Client: The target is an XRE family transcriptional regulator from Campylobacterales: MSERNDNLIKTTCKRLGLTYKQLGELIGLSEGRVKQIAILDNSEISEQVVKSLEMLIKIHKLEAEISEVREFKILLKRLIKTNPIF

The starting antibody Fv is: VH: QVQLQESGPGLVKPSETLSLTCTVSGGSMDYFNGSWIRQPPGKGLEWIGYITADGITIYNPSLKSRVTISVDTSKKQFSLKLSSVTAADTAVYYCARAEFDDSDRMNIIWGQGTMVTVSS VL: QSALTQPASVSGSPGQSITISCTGTSSDVGGFKYVSWYQQHPGKAPKFMIYDNSNRASGVSNRFSGSKSGNTASLTISGLQAEDEADYYCSSRSLFNPYAFGGGTKLTVL

Predicted complex (target, then binder):
């Protein structure tokens, strides 16, 4: 039932809202090569590609966390301007 | 074929929380990326945020302090909560999801949309 | 806020070709690089038309084509038909920024 839907290229694209072209740019592969990998069983995908996908997902999560910190810093700076005891 | 349907109250009072659910049929939730978009009457589209199956969220900065998006993969649902609403939050609310067809072409599947009016 | 600029309206006659522009800025990593286009008829949800600047989504007529040069993306509709009368939105996304929509362009077929 859920056989071809769990290929790591396809699932990563779905998770991040990326096309094959966009994913390829981020991990240093052509769109054509990404399409070729997208039809493999996961056991046939090179460890280098697997690690690249894992790092990309982690980068996405870290960027969401960094955005929270940036917004906090903006709020704190505004509070300092309006109330200098901060 | 994947289909999306928004559900929730069509009328919300000012200062209350708008709460909507998107039900996904015909698709897997294991590797899900889902978005909420809204459109005030007679105006353009505004992206609200998205969520992945593993709970990563990214929100529109202009709404972030009031938005929570959540997912329930077992129910094939993802939800939007928008707190402290005003009349400016009156809009048609859409959910959307990226899919790939059998030829690996990308598509974005949209729900039909649901009108939410913020009024006393 | 989005920096995607579209003309408010364009018009054309049946059978003509028209082009709708979408101008962004390339200030951020992955900013205005991959553009999508949506068509919206009154009272309906948007329809996904073009992605990755020039790829047609499934079921989209080859009368619709997309291109991008520098900071300007273009949607070209050839052989205009009455049913092409709709609102058209561009959008862009990067991994690090939320999706942005243009303000929309109303196409009138005279």
């Amino acid at each position: 039932m859920s056989e071809r839907n769990d290929n790591l290229i396809k699932t990563t694209c779905k998770r991040l809202g990326l096309t094959y072209k966009q994913l390829g740019e981020l991990i240093g592969l052509s769109e054509g090569r990404v399409k070729q990998i997208a039809i493999l069983d996961n056991s046939e995908i090179s460890e280098q590609v697997v690690k690249s996908l894992e790092m990309l997902i982690k980068i996405h999560k870290l960027e969401a966390e960094i955005s929270e910190v940036r917004e906090f810093k903006i709020l704190l700076k505004r509070l300092i301007k309006t109330n200098p005891i901060f | 074929q994947v289909q999306l349907q928004e559900s929730g109250p069509g009328l919300v009072k000012p200062s209350e929380t708008l709460s909507l659910t998107c039900t996904v049929s015909g698709g897997s939730m294991d590797y899900f990326n889902g978005s909420w978009i809204r459109q005030p009457p007679g105006k353009g589209l505004e992206w609200i945020g998205y969520i992945t199956a593993d709970g990563i969220t990214i929100y529109n900065p202009s709404l972030k302090s009031r938005v929570t998006i959540s997912v329930d993969t077992s129910k094939k649902q993802f939800s939007l909560k928008l707190s402290s609403v005003t009349a400016a939050d009156t809009a048609v609310y859409y959910c959307a999801r990226a899919e790939f067809d059998d030829s690996d072409r990308m598509n974005i599947i949209w729900g039909q949309g649901t009108m939410v009016t913020v009024s006393s | 806020q989005s920096a995607l600029t579209q003309p408010a309206s364009v018009s054309g006659s049946p059978g003509q070709s028209i082009t709708i522009s979408c101008t962004g800025t390339s200030s951020d990593v992955g900013g205005f690089k991959y553009v999508s286009w949506y068509q919206q008829h009154p009272g309906k949800a948007p329809k996904f038309m073009i992605y990755d600047n020039s790829n047609r989504a499934s079921g989209v007529s080859n009368r619709f084509s997309g291109s991008k040069s520098g900071n300007t993306a273009s949607l070209t509709i050839s052989g205009l038909q009455a049913e092409d009368e709709a609102d058209y939105y561009c959008s862009s996304r990067s991994l690090f920024n939320p999706y942005a929509f243009g303000g929309g362009t109303k196409l009138t077929v005279l």

Consultant: Every structure and effect here comes from a computer model's assessment of the interface, not from measurement.

Client: Numbering each chain sequentially, with H: for heavy, L: for light and no prefix for the target, what does H:Ile58Arg do?

Consultant: This mutant is predicted to bind more tightly and becomes the baseline. In CDR-H2, isoleucine only grazes His60 and Ala64, whereas arginine rests against Ala64, so its longer reach probably helps.

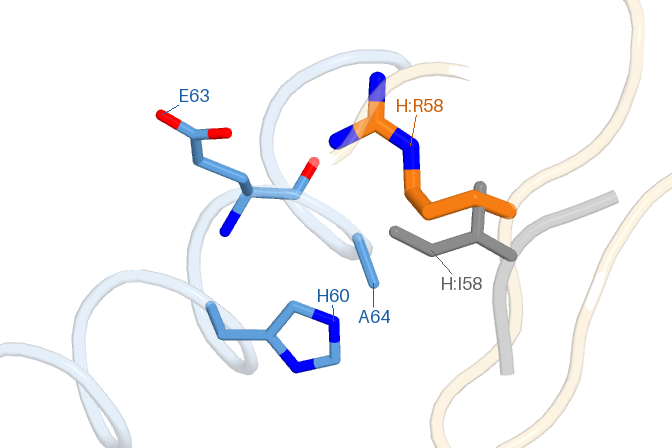
H:Ile58Arg near His60, Glu63 and Ala64, with the old side chain gray, the new one orange and target residues blue. Only one of the repeated predictions is pictured each time, with dashes for its possible hydrogen bonds; some don't hold up in repeat predictions, and the text doesn't count them.

Client: What about H:Asn33Tyr in CDR-H1?

Consultant: Predicted binding is about the same, so asparagine stays. Its hydrogen bond to the Arg15 backbone gives way to tyrosine packing against Leu16 and Gly17, apparently an even trade.

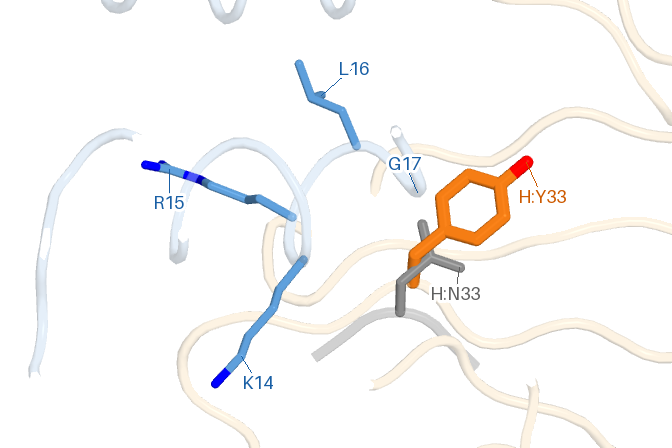
H:Asn33Tyr beside the target's Arg15, Leu16 and Gly17.

Client: And H:Ile56Val + L:Tyr34Phe?

Consultant: The pair is predicted to bind more tightly, and both swaps carry forward. Valine in CDR-H2 keeps isoleucine's contacts with His60 and Lys61. In CDR-L1, phenylalanine loses the hydrogen bond to Glu25 but still lies against Lys21, Gln22 and Glu25. H:Asn33 also gains contact with Leu16. These small shifts don't clearly explain the gain or single out either swap.

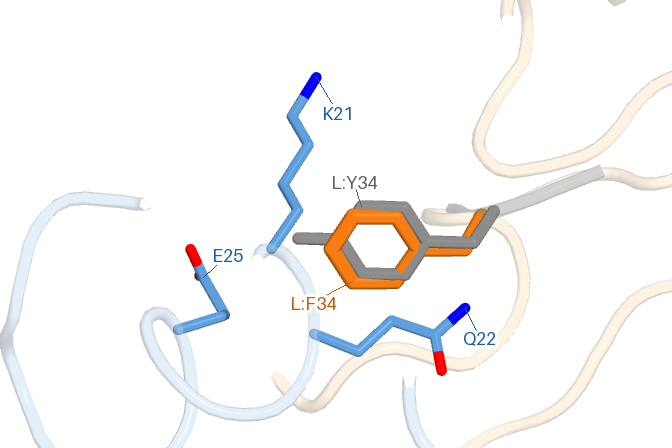
L:Tyr34Phe with the target's Lys21, Gln22 and Glu25.

Client: How does H:Tyr50Arg fare in CDR-H2?

Consultant: Weaker binding is predicted, so tyrosine remains. Arginine hydrogen-bonds to the Leu16 backbone instead of His60, while H:Asn33 loses Leu16 and H:Arg58 loses Ala64. Tyrosine's bond to His60 may help seat this region.

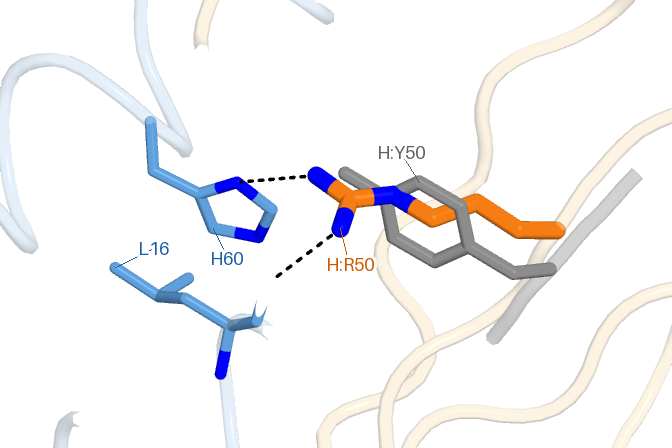
H:Tyr50Arg with the target's Leu16 and His60.

Client: What happens with H:Asp104Ser + L:Phe96Tyr?

Consultant: It is predicted to bind more weakly, and neither swap is kept. Serine in CDR-H3 preserves aspartate's hydrogen bond and packing with Tyr20. In CDR-L3, phenylalanine touches Leu56, Ile59, His60 and Glu63, but tyrosine retains only Glu63. A hydroxyl may suit that largely hydrophobic patch poorly, though serine could share the blame.

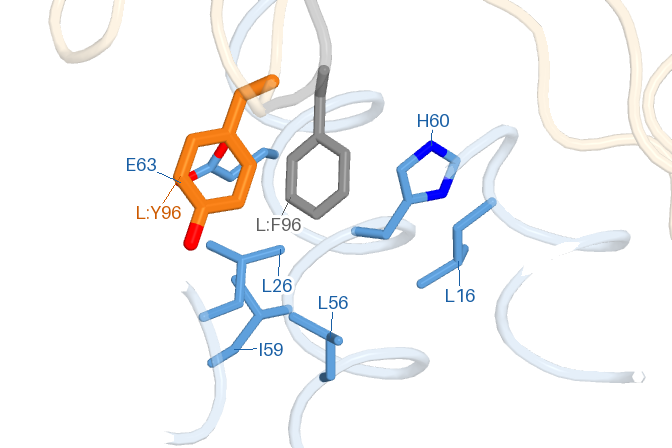
L:Phe96Tyr near the target's Leu56, Ile59, His60 and Glu63.

Client: And H:Phe32Gln in CDR-H1?

Consultant: The baseline stands, as this mutant is predicted to bind more weakly. Phenylalanine only brushes Lys14 and Arg15, while glutamine settles against Lys14. Hydrogen bonds appear elsewhere, although H:Asn33 loses Leu16. The contacts don't readily explain the decline; perhaps the ring supports the loop's shape.

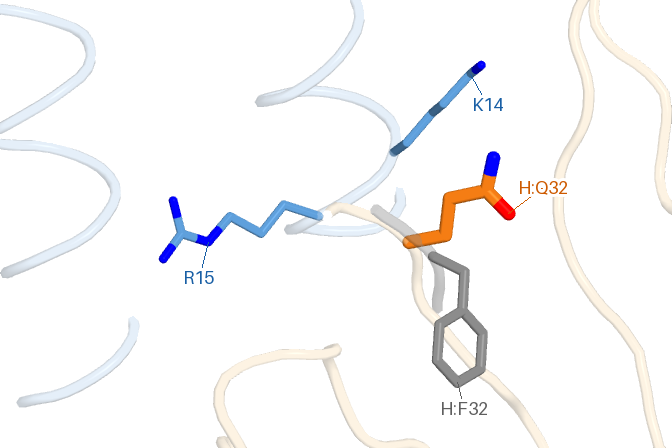
H:Phe32Gln beside the target's Lys14 and Arg15.

Client: What does L:Phe96Ala do?

Consultant: It is predicted to weaken binding and is dropped. Alanine gives up Leu56, Ile59 and His60 and scarcely reaches Glu63. Together with the tyrosine mutant, this suggests the patch wants a side chain that is both large and nonpolar.

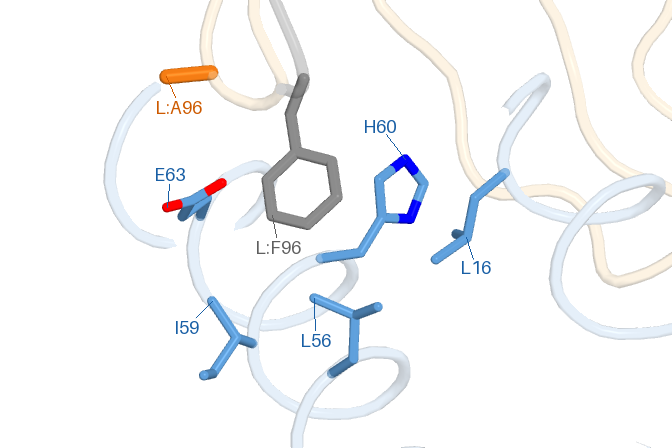
L:Phe96Ala with the target's Leu56, Ile59, His60 and Glu63.

Client: How about H:Tyr31Leu + L:Asp52Ile?

Consultant: This mutant is predicted to bind far more weakly, so both swaps are discarded. In the baseline, H:Tyr31 in CDR-H1 lies against Thr11 and Lys14, while L:Asp52 in CDR-L2 hydrogen-bonds to Thr19 and Gln22 and touches Lys21. An isoleucine side chain cannot make those bonds, but the mutant cannot be placed reliably on the target, so its contacts are unknown.

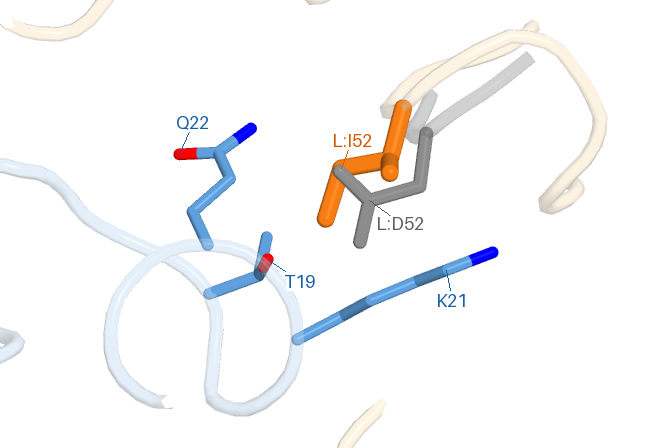
L:Asp52Ile, overlaid on the baseline's pose, near the target's Thr19, Lys21 and Gln22.

Client: And H:Asp104Asn + L:Asn55Lys?

Consultant: Tighter binding is predicted, making this the baseline. H:Asn104 keeps aspartate's packing with Tyr20, bonds to that residue's backbone and adds Thr19, while H:Phe100 shifts from Cys13 and Lys14 to Gly17 and Thr19. In CDR-L2, lysine forms a salt bridge with Glu31, where asparagine has no lasting contact. The charge pairing, the reseated CDR-H3 or both could be responsible.

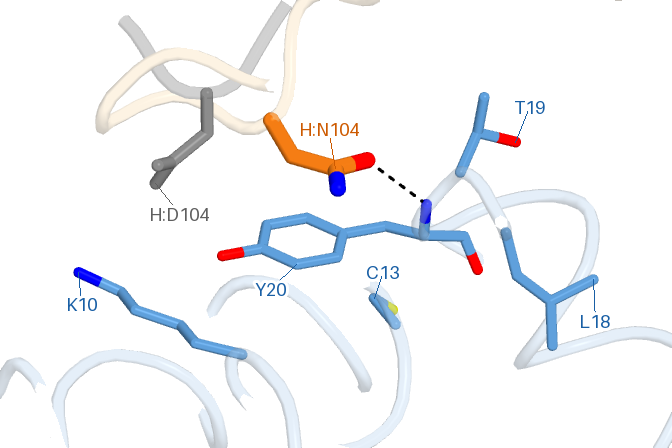
H:Asp104Asn near the target's Leu18, Thr19 and Tyr20.

Client: What comes of H:Ser103Tyr + H:Asn104Trp?

Consultant: It is predicted to bind about as tightly, leaving the baseline unchanged. Serine only skims Tyr20, and tyrosine finds no stable partner. Tryptophan exchanges the backbone bond and Thr19 contact for packing across Lys10, Lys14 and Tyr20, and H:Phe100 returns to Cys13 and Lys14. The two arrangements seem comparable.

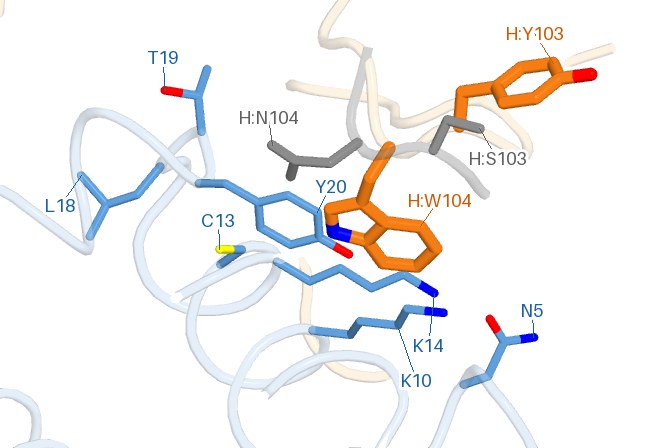
H:Ser103Tyr + H:Asn104Trp near the target's Lys10, Lys14, Thr19 and Tyr20.

Client: And H:Val56Leu + L:Lys33Gln?

Consultant: That pair is predicted to bind more weakly and is set aside. Leucine touches His60 and Lys61 just as valine does. In CDR-L1, glutamine replaces lysine's salt bridge to Glu25 with a hydrogen bond. Losing the charge is a plausible cause, but leucine's effect isn't separated out.

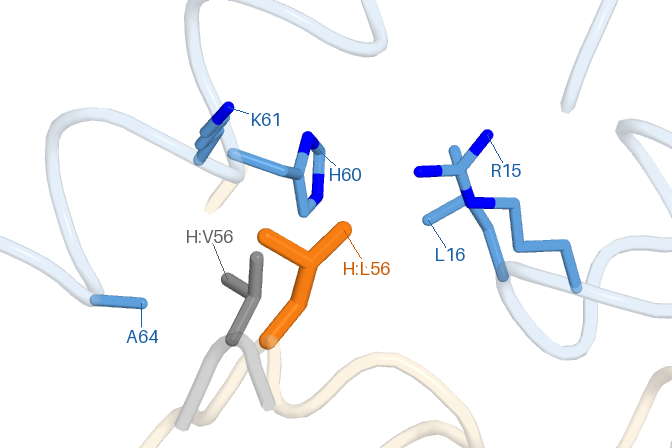
H:Val56Leu near the target's His60 and Lys61, with the baseline overlaid on the mutant's pose.

Client: What about H:Tyr31Phe + L:Asp52Gly?

Consultant: Far weaker binding is predicted, and neither swap stays. No dependable pose emerges to show new contacts. Phenylalanine retains the ring that meets Thr11 and Lys14 in the baseline, whereas glycine removes the side chain that bonds to Thr19 and Gln22. I suspect the lost aspartate, but both mutants lacking it also alter H:Tyr31.

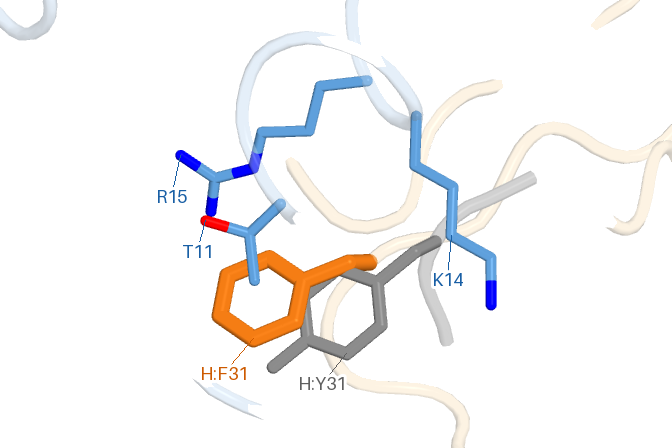
H:Tyr31Phe with the target's Thr11, Lys14 and Arg15.

Client: How does L:Arg93Phe do in CDR-L3?

Consultant: It is predicted to bind more tightly and becomes the baseline. Arginine hydrogen-bonds to the backbone of Leu16 and Gly17; phenylalanine instead lies against Leu18 and Gln22, and nearby L:Leu95 gains Leu16. Covering these leucines with nonpolar groups seems worth more than the lost bonds.

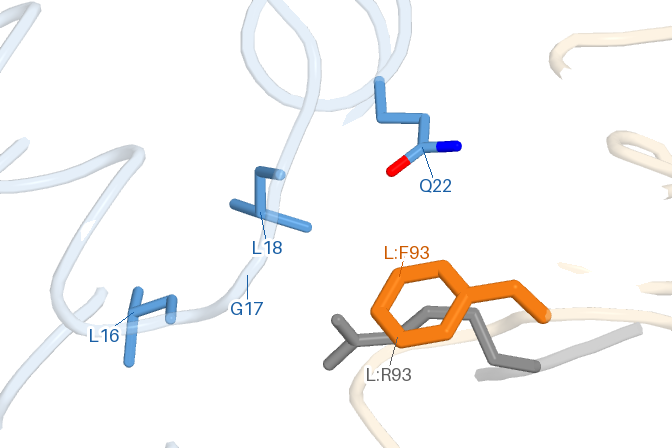
L:Arg93Phe with the target's Leu16, Gly17, Leu18 and Gln22.

Client: And H:Arg58Gly + H:Asp102Glu?

Consultant: The prediction is weaker binding, so the baseline holds. Glycine loses arginine's contact with Ala64. In CDR-H3, glutamate forms a salt bridge with Lys10, which aspartate hardly reaches. Since H:Arg58 helps on its own, its removal probably outweighs any benefit from that bridge.

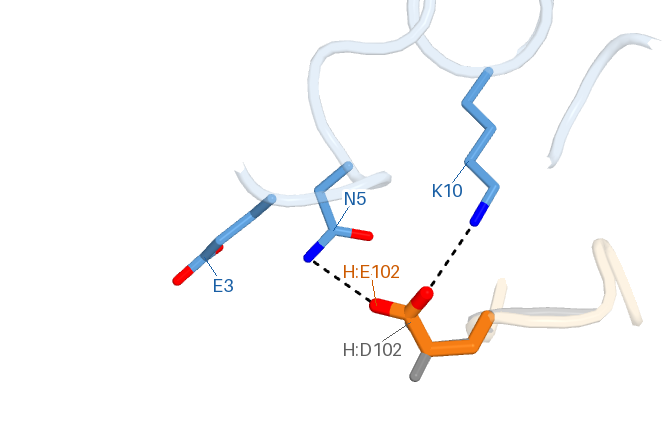
H:Asp102Glu near the target's Glu3, Asn5 and Lys10.

Client: What does H:Asn104Phe do?

Consultant: Predicted binding hardly changes, and asparagine is retained. Phenylalanine gives up backbone bonds to Leu18 and Tyr20 and spreads over Lys10, Cys13, Lys14 and Tyr20. As with tryptophan, aromatic packing appears to compensate for the polar contacts.

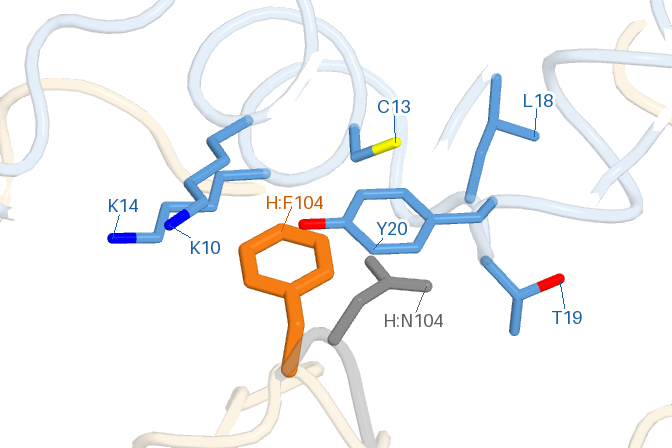
H:Asn104Phe near the target's Lys10, Cys13, Lys14 and Tyr20.

Client: Which design comes out best overall?

Consultant: The one carrying H:Ile56Val + H:Ile58Arg + H:Asp104Asn + L:Tyr34Phe + L:Asn55Lys + L:Arg93Phe. It is predicted to bind far more tightly than the start, with moderate confidence in the modelled interface. Its sequence is: VH: QVQLQESGPGLVKPSETLSLTCTVSGGSMDYFNGSWIRQPPGKGLEWIGYITADGVTRYNPSLKSRVTISVDTSKKQFSLKLSSVTAADTAVYYCARAEFDDSNRMNIIWGQGTMVTVSS VL: QSALTQPASVSGSPGQSITISCTGTSSDVGGFKFVSWYQQHPGKAPKFMIYDNSKRASGVSNRFSGSKSGNTASLTISGLQAEDEADYYCSSFSLFNPYAFGGGTKLTVL

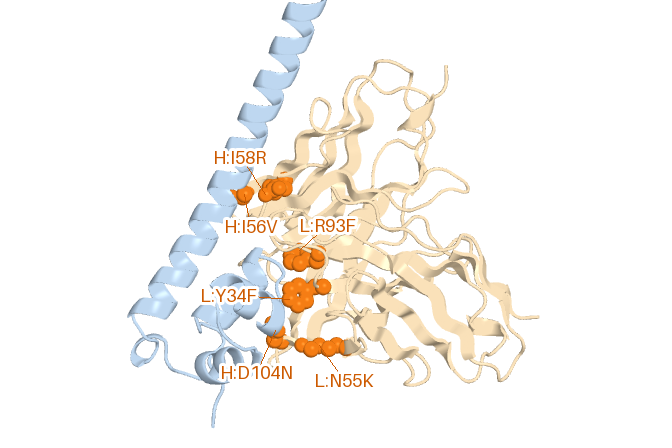
The final complex, with the target pale blue, the binder pale orange and side chains that differ from the start as orange spheres.

Client: So what does this target want from a binder?

Consultant: The predictions favor large nonpolar side chains in CDR-L3, with L:Phe93 against Leu18 and L:Phe96 against Leu56 and Ile59. In CDR-H2, they favor H:Tyr50 bonding to His60 and the long H:Arg58 reaching Ala64. Single swaps support each of these.

Paired swaps point less firmly to L:Lys33 and L:Lys55 opposite Glu25 and Glu31, L:Asp52 bonding to Thr19 and Gln22, and packing by H:Tyr31, H:Val56 and L:Phe34. Position H:104 accepts either asparagine's backbone bonds or an aromatic ring.

The predictions argue against shrinking L:Phe96, putting arginine at H:50 or glutamine at H:32 and, above all, replacing H:Tyr31 and L:Asp52 together.